Student: What stands out at this site on the target, a PTS EIIA type-2 domain-containing protein from Bacilli?

Tutor: A phenylalanine on a loop, near a helix that mixes hydrophobic and charged side chains. All the structures we discuss are computed, and each effect comes from a prediction of the interface rather than a measurement.

Student: Here is the target: MNNSQLINKSLIELNVHAQTKNEALREVANIAYNAGRLESGESYLNGMLERENTSTTGFGGGVAIPHAKVDGVLEPTISVIKLKQAVEWNAMDDKPVQLLIALAVPKKQEGTVHLKLLAKLSENLMEEDFVDSLQSANTKEEILKTITSIFK

And the starting nanobody: QVQLQESGGGLVQPGGSLRLSCAASGRLSSNDFMSWFRQAPGKEREFVATAFGPSGFTFYADSVQGRFTVSRDNAKNTVYLQMNSLKPEDTAVYYCAILNPDDFDDDDDYWGQGTQVTVSS

In silico complex, binder last:
């Protein structure tokens, strides 16, 4: 897998408006679609919504990791979105979320790639310095550097 | 050496429940995580569920979402799979795996022997 293609600056937005989880997930899908990563923004949005219905993706510390593995995704993709204001996510620590690290994976992706990507994200989100770097970042370049550092 | 032992499989009627467990022993990397896979006759092994380490974060295949629950007992290095509302298409050998998130070619992954689950009336 080519980790340099997982994320680029077109997949990072720092000042996104949304008042609800559903609105925020739609913005995630729009950003990935506009970056050329999706055949269908609605397919990815619906996949993320279905995933949220079984359990929260709200990791804690103001962070969520929405994700889906669906046919409308062209290649494994990470998007990072910082919201203007925190949104309710029923997160594991019961605090609202303003940082989204979203994962899109093609349904046909074989092996354990999806799981290993989720594991890398969840492992690093346990590290205070990693979370602080993302939360304090003011540019897309800072976000990109931090995210790509965990995927070599 | 890492050793994995699955248990809890068996024969159950449609709509029934089973609880699988998988205990890991031996030396584990701090980055490894435990997952459930299954393989039906004539099909490729497919992902079922995972519980990521201390975070408690979980992930499920679409086909089992809402029916299966994965959990982990970190003190025992044991992962569990509670299977409810079982269907004939859930019939498979269920495997526990320890996966290394830094190894995308799967060379450092460990797999158990498997436990048979049969859903039939």
């Amino acid at each position: 897998m080519n980790n340099s293609q997982l994320i680029n600056k077109s997949l990072i937005e720092l000042n996104v408006h949304a008042q609800t989880k559903n609105e925020a997930l739609r913005e995630v899908a729009n950003i990935a679609y506009n970056a050329g990563r999706l055949e269908s923004g609605e397919s990815y949005l619906n996949g993320m919504l279905e995933r949220e219905n079984t359990s929260t993706t709200g990791f804690g510390g103001g962070v969520a990791i929405p994700h889906a593995k669906v046919d409308g995704v062209l290649e494994p993709t990470i998007s990072v979105i910082k919201l203007k204001q925190a949104v309710e996510w029923n997160a594991m620590d019961d605090k609202p979320v303003q940082l989204l690290i979203a994962l899109a994976v093609p349904k046909k992706q074989e092996g354990t790639v999806h799981l290993k990507l989720l594991a890398k994200l969840s492992e690093n989100l346990m590290e205070e310095d990693f979370v602080d770097s993302l939360q304090s970042a003011n540019t897309k370049e800072e976000i990109l550097k931090t995210i790509t550092s965990i995927f070599k | 050496q890492v050793q994995l032992q699955e248990s809890g499989g068996g024969l159950v009627q449609p709509g029934g429940s089973l609880r699988l467990s998988c205990a890991a022993s031996g030396r584990l990397s701090s980055n490894d995580f435990m997952s459930w896979f299954r393989q039906a006759p004539g099909k490729e092994r497919e992902f079922v569920a995972t519980a990521f380490g201390p975070s408690g974060f979980t992930f499920y295949a679409d086909s089992v979402q809402g029916r299966f629950t994965v959990s982990r007992d970190n003190a025992k290095n044991t992962v569990y799979l509670q299977m409810n509302s079982l269907k004939p298409e859930d019939t498979a050998v269920y495997y526990c795996a320890i996966l290394n998130p830094d190894d995308f070619d799967d060379d450092d992954d460990y797999w158990g022997q498997g436990t048979q689950v049969t859903v039939s009336s």

Tutor: Numbering is sequential along each chain, without an antibody scheme. That phenylalanine is target F59, and the binder has an F59 too. Substitutions are always in the binder, and each variant is compared with the parent sequence, the best design so far.

Student: What does F33L/F52E/S55D/D109N do?

Tutor: Predicted affinity decreases, and the variant has no reliable placement. In the parent, binder F33 and F52 lie against the target helix around A119, binder S55 meets target F59, and binder D109 pairs with target K116. Losing aromatic surface, adding acids near hydrophobic residues or removing the salt bridge could each contribute.

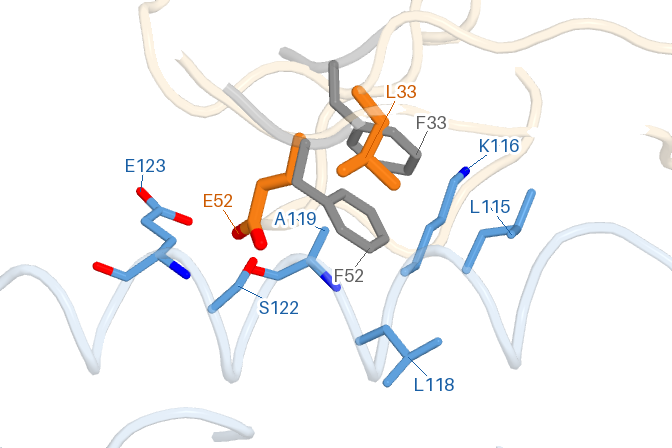
F33L and F52E laid onto the parent's pose near target L115, L118 and A119, with old side chains gray, new ones orange and target residues blue. The close-ups each come from a single predicted structure, whose polar contacts are dashed; the text follows the consensus of the predictions, so the two can differ.

Student: And G53W/S55N/T58A/P101L?

Tutor: This is expected to enhance affinity, so it becomes the parent sequence. In CDR2, N55 rests against target M126, whereas serine met target F59. Binder W53, like the glycine, finds no lasting partner, and binder A58 only grazes target R51. In CDR3, L101 adds target K116 to proline's contacts with A119 and K120. No single substitution can take the credit.

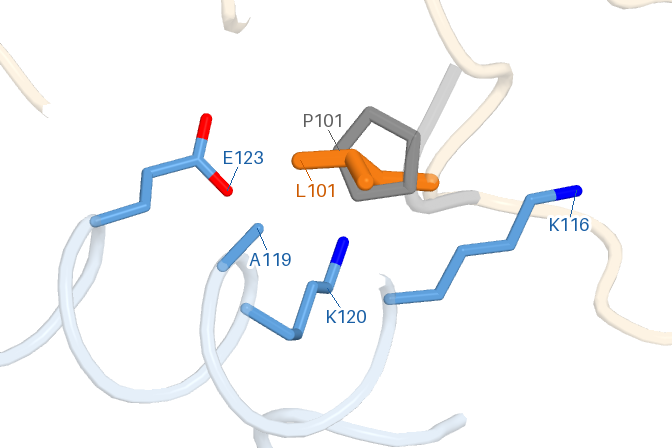
P101L beside target K116, A119, K120 and E123.

Student: What about F33Y/P54L/L101Y?

Tutor: Predicted binding is much weaker, with no dependable pose. Binder F33 and L101 both sat against target A119, and binder P54 against target M126. All three side chains grow, so crowding along the helix is plausible.

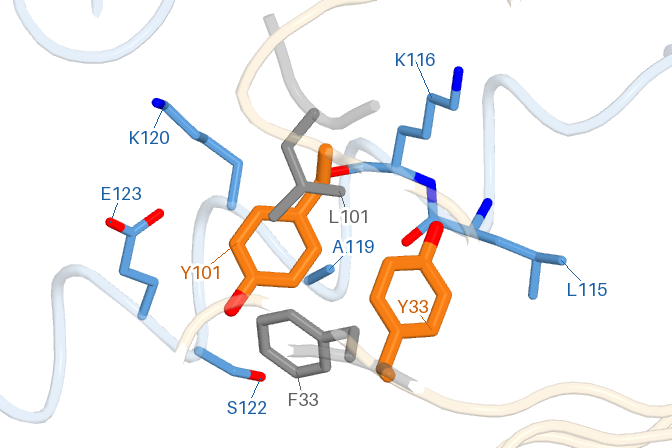
L101Y and F33Y near target K116, A119 and K120.

Student: How does S35A/F52Y/G56F/D103E fare?

Tutor: Predicted affinity falls sharply, and the binding mode is uncertain. Binder F52 was nestled among target F59, S122, E123 and M126, while binder G56 skimmed target M92; neither spot may have room for more atoms. Binder S35 was only just within reach of target L115, and binder D103 had a backbone hydrogen bond to target K116.

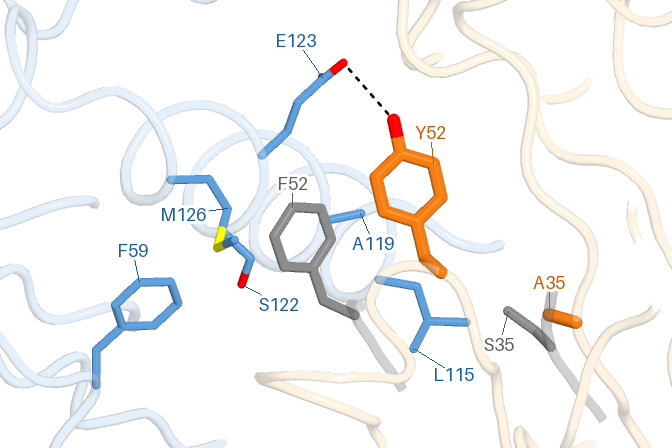
F52Y and S35A with target F59, L115, S122 and M126.

Student: Suppose we take F57I/F59Y/D103N.

Tutor: That is expected to reduce affinity. Binder F57 covered target T57, F59, I65 and M92, but isoleucine retains only M92. Binder Y59 keeps target H67 and L118, trading I65 for H114 and L115. Binder N103 preserves the backbone bond to target K116. The lost coverage at 57 is a likely cause, though it isn't isolated.

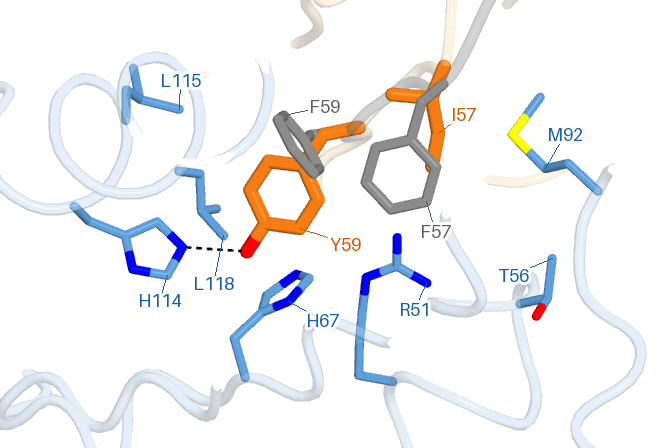
F59Y and F57I near target H67, M92, H114, L115 and L118.

Student: And P54V alone?

Tutor: Predicted binding is weaker. Valine touches target M126 just as proline did, while target M92 passes from binder F57 to N55. The contacts explain little; a branched side chain may suit the shape of CDR2 poorly.

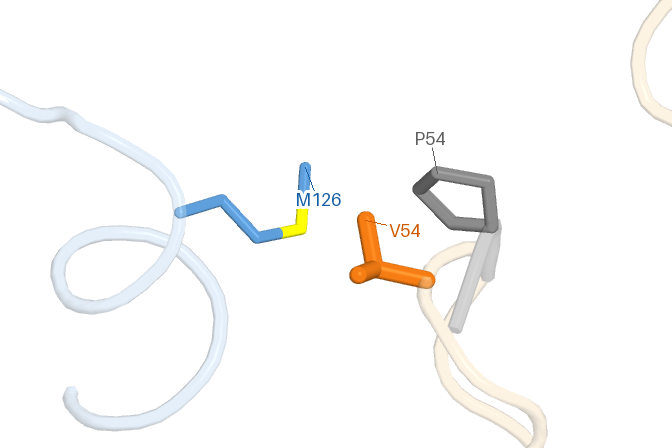
P54V next to target M126.

Student: What happens with F33Y/S35A/T50V/A58Y?

Tutor: There is a large decrease in predicted affinity. Binder Y33 still meets target A119, but binder A35 and V50 let go of target L115, and binder Y58 loses alanine's slight contact with target R51. Binder F59 also leaves target I65. The fit seems looser, though the responsible substitution is unclear.

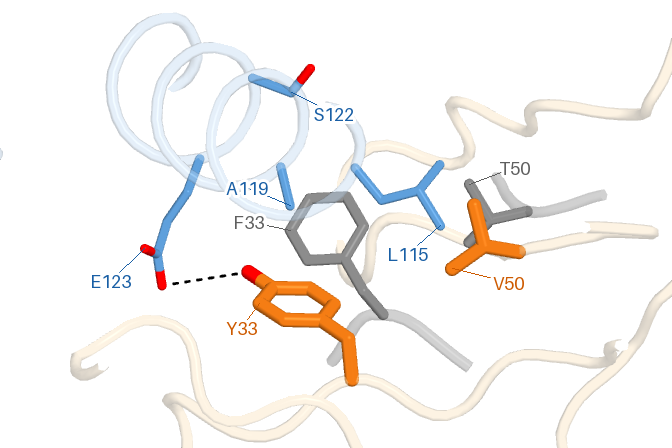
F33Y and T50V near target L115 and A119.

Student: What if L101P restores the proline?

Tutor: Predicted affinity is essentially unchanged, and the parent stays. Proline only brushes target K116, A119 and K120, where leucine sat firmly, but binder F33 regains target L115 and K116, perhaps compensating. This suggests the earlier gain came mainly from the CDR2 substitutions.

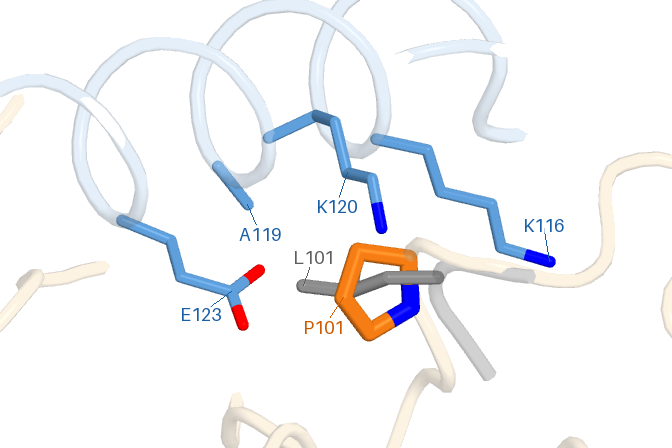
L101P facing target K116, A119, K120 and E123.

Student: How about F33V/L101V/D109Y?

Tutor: The combination is expected to reduce affinity. Both valines make only glancing contact with target A119, which the larger residues covered. Binder Y109 gives up the salt bridge to target K116 for a faint touch on T112. Reduced packing and the lost charge pair may both matter.

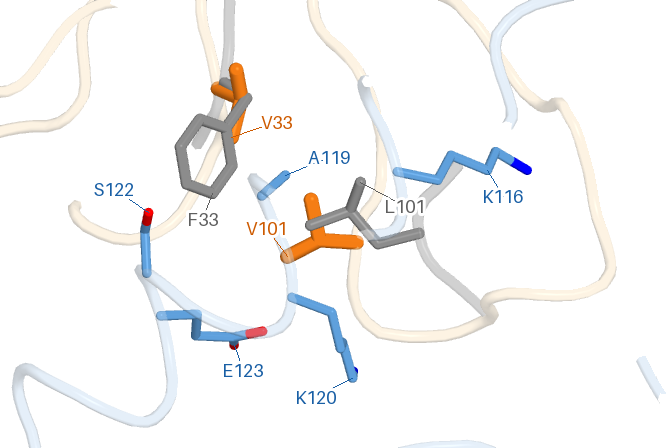
L101V and F33V near target A119, K120 and E123.

Student: And P54G/D102S/F104D?

Tutor: Predicted affinity increases, making this the parent sequence. Binder D104 forms a salt bridge with target K116, replacing phenylalanine's contacts with K116, L117 and F151. Binder S102 loses aspartate's salt bridge to target K120 but lies against it and A119, and binder G54 eases off target M126. The nanobody also repositions: its N55 hydrogen-bonds to the backbone of target F59, and its A58 backbone bonds to target R51. Glycine's flexibility might allow this, but the three effects can't be separated.

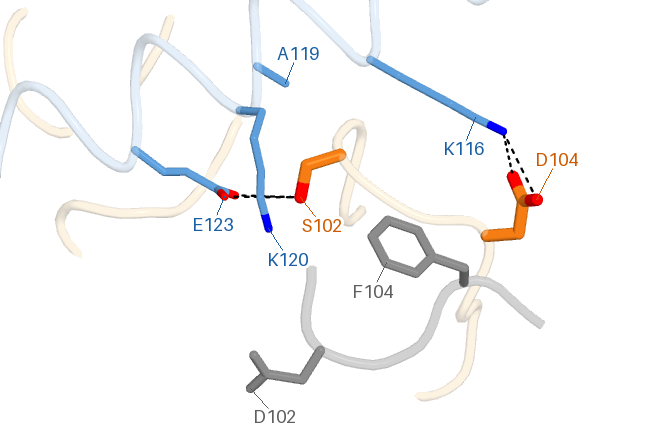
F104D and D102S near target K116, A119, K120 and E123, with the old binder laid onto the new pose.

Student: What does N55I do?

Tutor: It is expected to reduce affinity greatly. Isoleucine still touches target F59, but its side chain cannot hydrogen-bond to the backbone there. The pose moves, and binder F52 loses target F59, E123 and M126. The asparagine probably helps hold CDR2 in place.

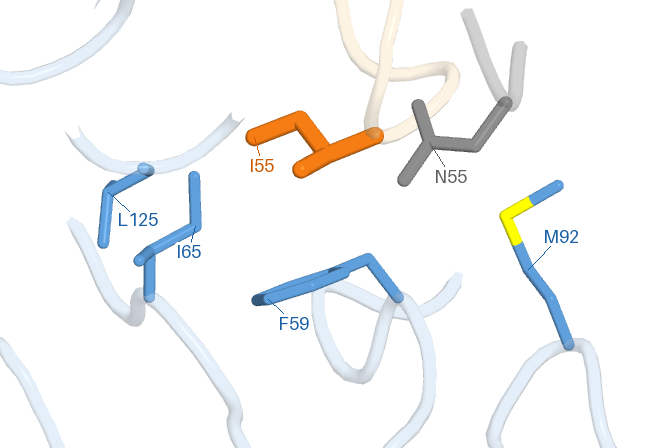
N55I among target F59, I65, M92 and L125.

Student: And F52L?

Tutor: Predicted binding is stronger, and L52 is carried forward in the parent sequence. Leucine keeps target F59, S122 and M126 while dropping E123. A smaller hydrophobic side chain may fit this hollow better without pressing on a carboxylate.

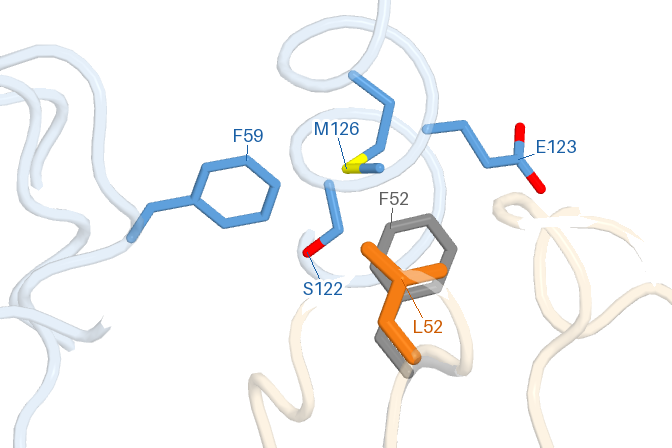
F52L with target F59, S122, E123 and M126.

Student: What about N31K, in CDR1?

Tutor: Predicted affinity holds about level, so the parent keeps N31. Its hydrogen bond to target E127 becomes a salt bridge, and the lysine also lies along target M126. An exposed ion pair competes with water, which may be why it offers no clear advantage.

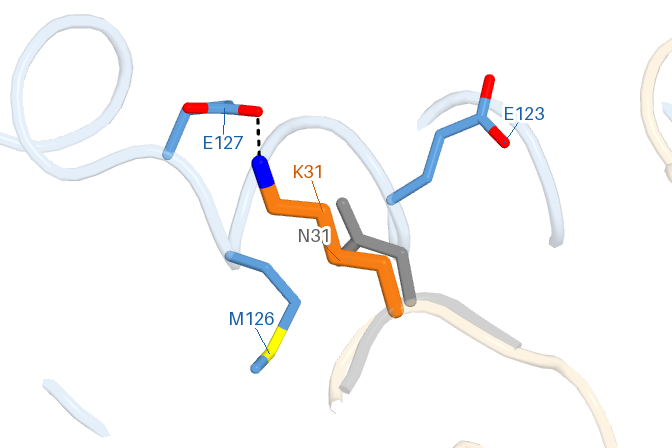
N31K near target E123, M126 and E127.

Student: How does F57R compare?

Tutor: Predicted affinity decreases steeply, and no convincing pose emerges. Binder F57 sat against target T57, F59 and I65. That largely nonpolar patch probably accommodates a ring much better than a charged group that needs water or an acidic partner.

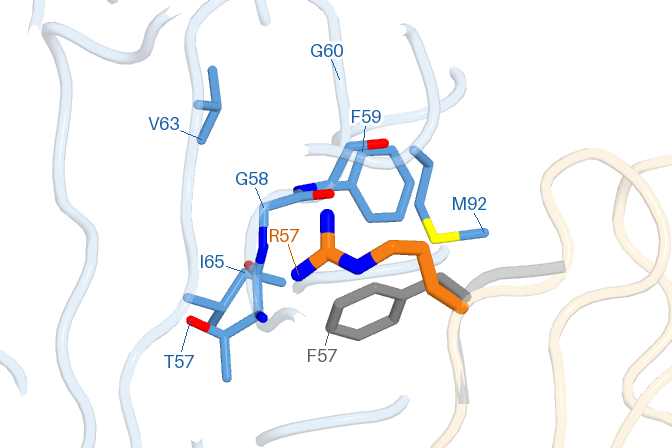
F57R laid onto the parent's pose near target T57, F59, I65 and M92.

Student: And N31I?

Tutor: Predicted binding is far weaker. Isoleucine loses the hydrogen bond to target E127 and finds no stable replacement. The nanobody shifts, taking its F59 away from target L115 and A119. Since lysine is tolerated, this position appears to need a polar group that can reach E127.

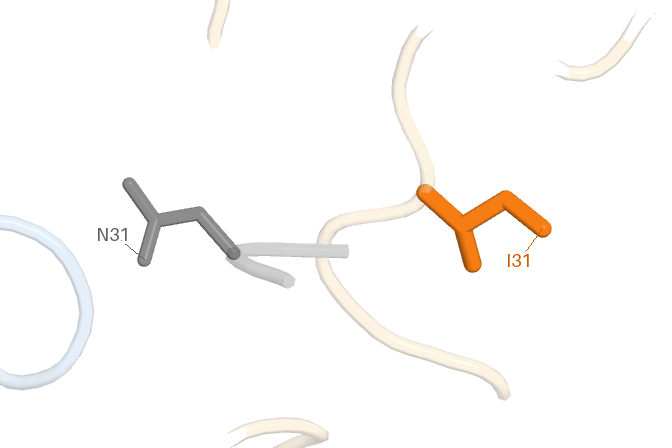
N31I with the old binder laid onto the new pose, and no target residue near enough to draw.

Student: What comes of N55T/G56D/F57W?

Tutor: A large loss of affinity is predicted, without a trustworthy pose. Threonine may be too short for binder N55's bond to the target F59 backbone. Aspartate brings charge where glycine skimmed target M92, and tryptophan may overfill the patch at target I65. Any of these could be responsible.

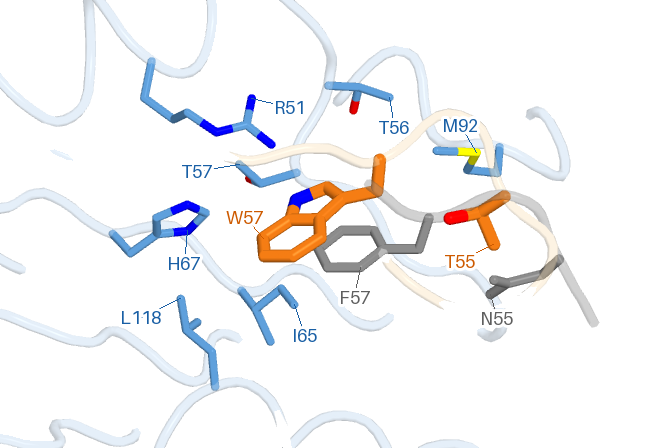
F57W and N55T near target T57, I65 and M92.

Student: And N31I/L52Y/A58L?

Tutor: These are expected to reduce affinity markedly, and the placement is unresolved. N31I, which removes the bond to target E127, was already costly alone. Tyrosine may crowd leucine's hollow by target F59 and M126, and binder L58 may disturb the backbone bond to target R51, but their shares are unknown.

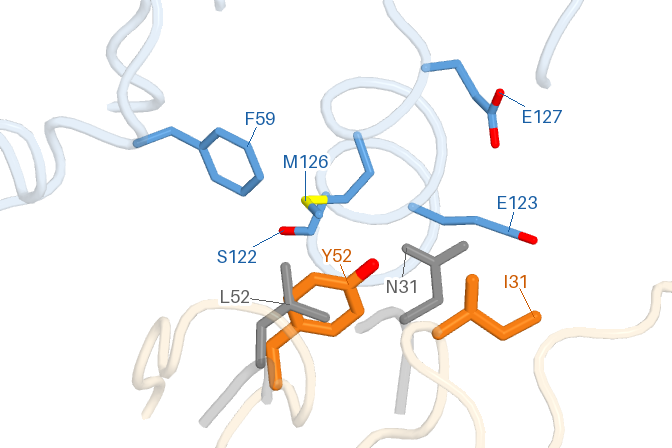
L52Y and N31I near target F59, S122, M126 and E127.

Student: Which design is best overall?

Tutor: The one carrying F52L/G53W/P54G/S55N/T58A/P101L/D102S/F104D. Its predicted binding is far stronger than the starting nanobody's, and its interface is modelled with confidence.

Its sequence is: QVQLQESGGGLVQPGGSLRLSCAASGRLSSNDFMSWFRQAPGKEREFVATALWGNGFAFYADSVQGRFTVSRDNAKNTVYLQMNSLKPEDTAVYYCAILNLSDDDDDDDYWGQGTQVTVSS

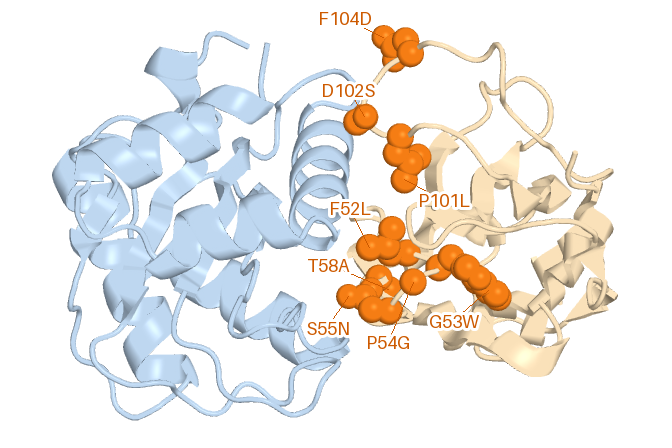
The whole final complex, with the target pale blue, the binder pale orange and side chains that differ from the start as orange spheres.

Student: So what does this target want from a binder?

Tutor: The predictions favor hydrophobic packing held in place by polar contacts. Around target F59, they favor leucine at binder 52, reaching S122 and M126 as well, and phenylalanine at 57, covering T57 and I65. Asparagine at binder 55 bonds to that loop's backbone, and a hydrogen-bond donor at 31, asparagine or lysine, meets target E127. Single substitutions support these four choices.

Less directly supported are binder F33, F47 and F59 over the helix face at target L115, L118 and A119, and small residues at binder 54 and 58. The same goes for binder S102 bonding to target E123 and binder D104 pairing with target K116.

The predictions argue against isoleucine at binder 31 or 55, arginine at 57 and valine at 54. Tyrosine at 33 or 52 and bulky residues at 56 or 58 also look unfavorable, though they appear only in combinations.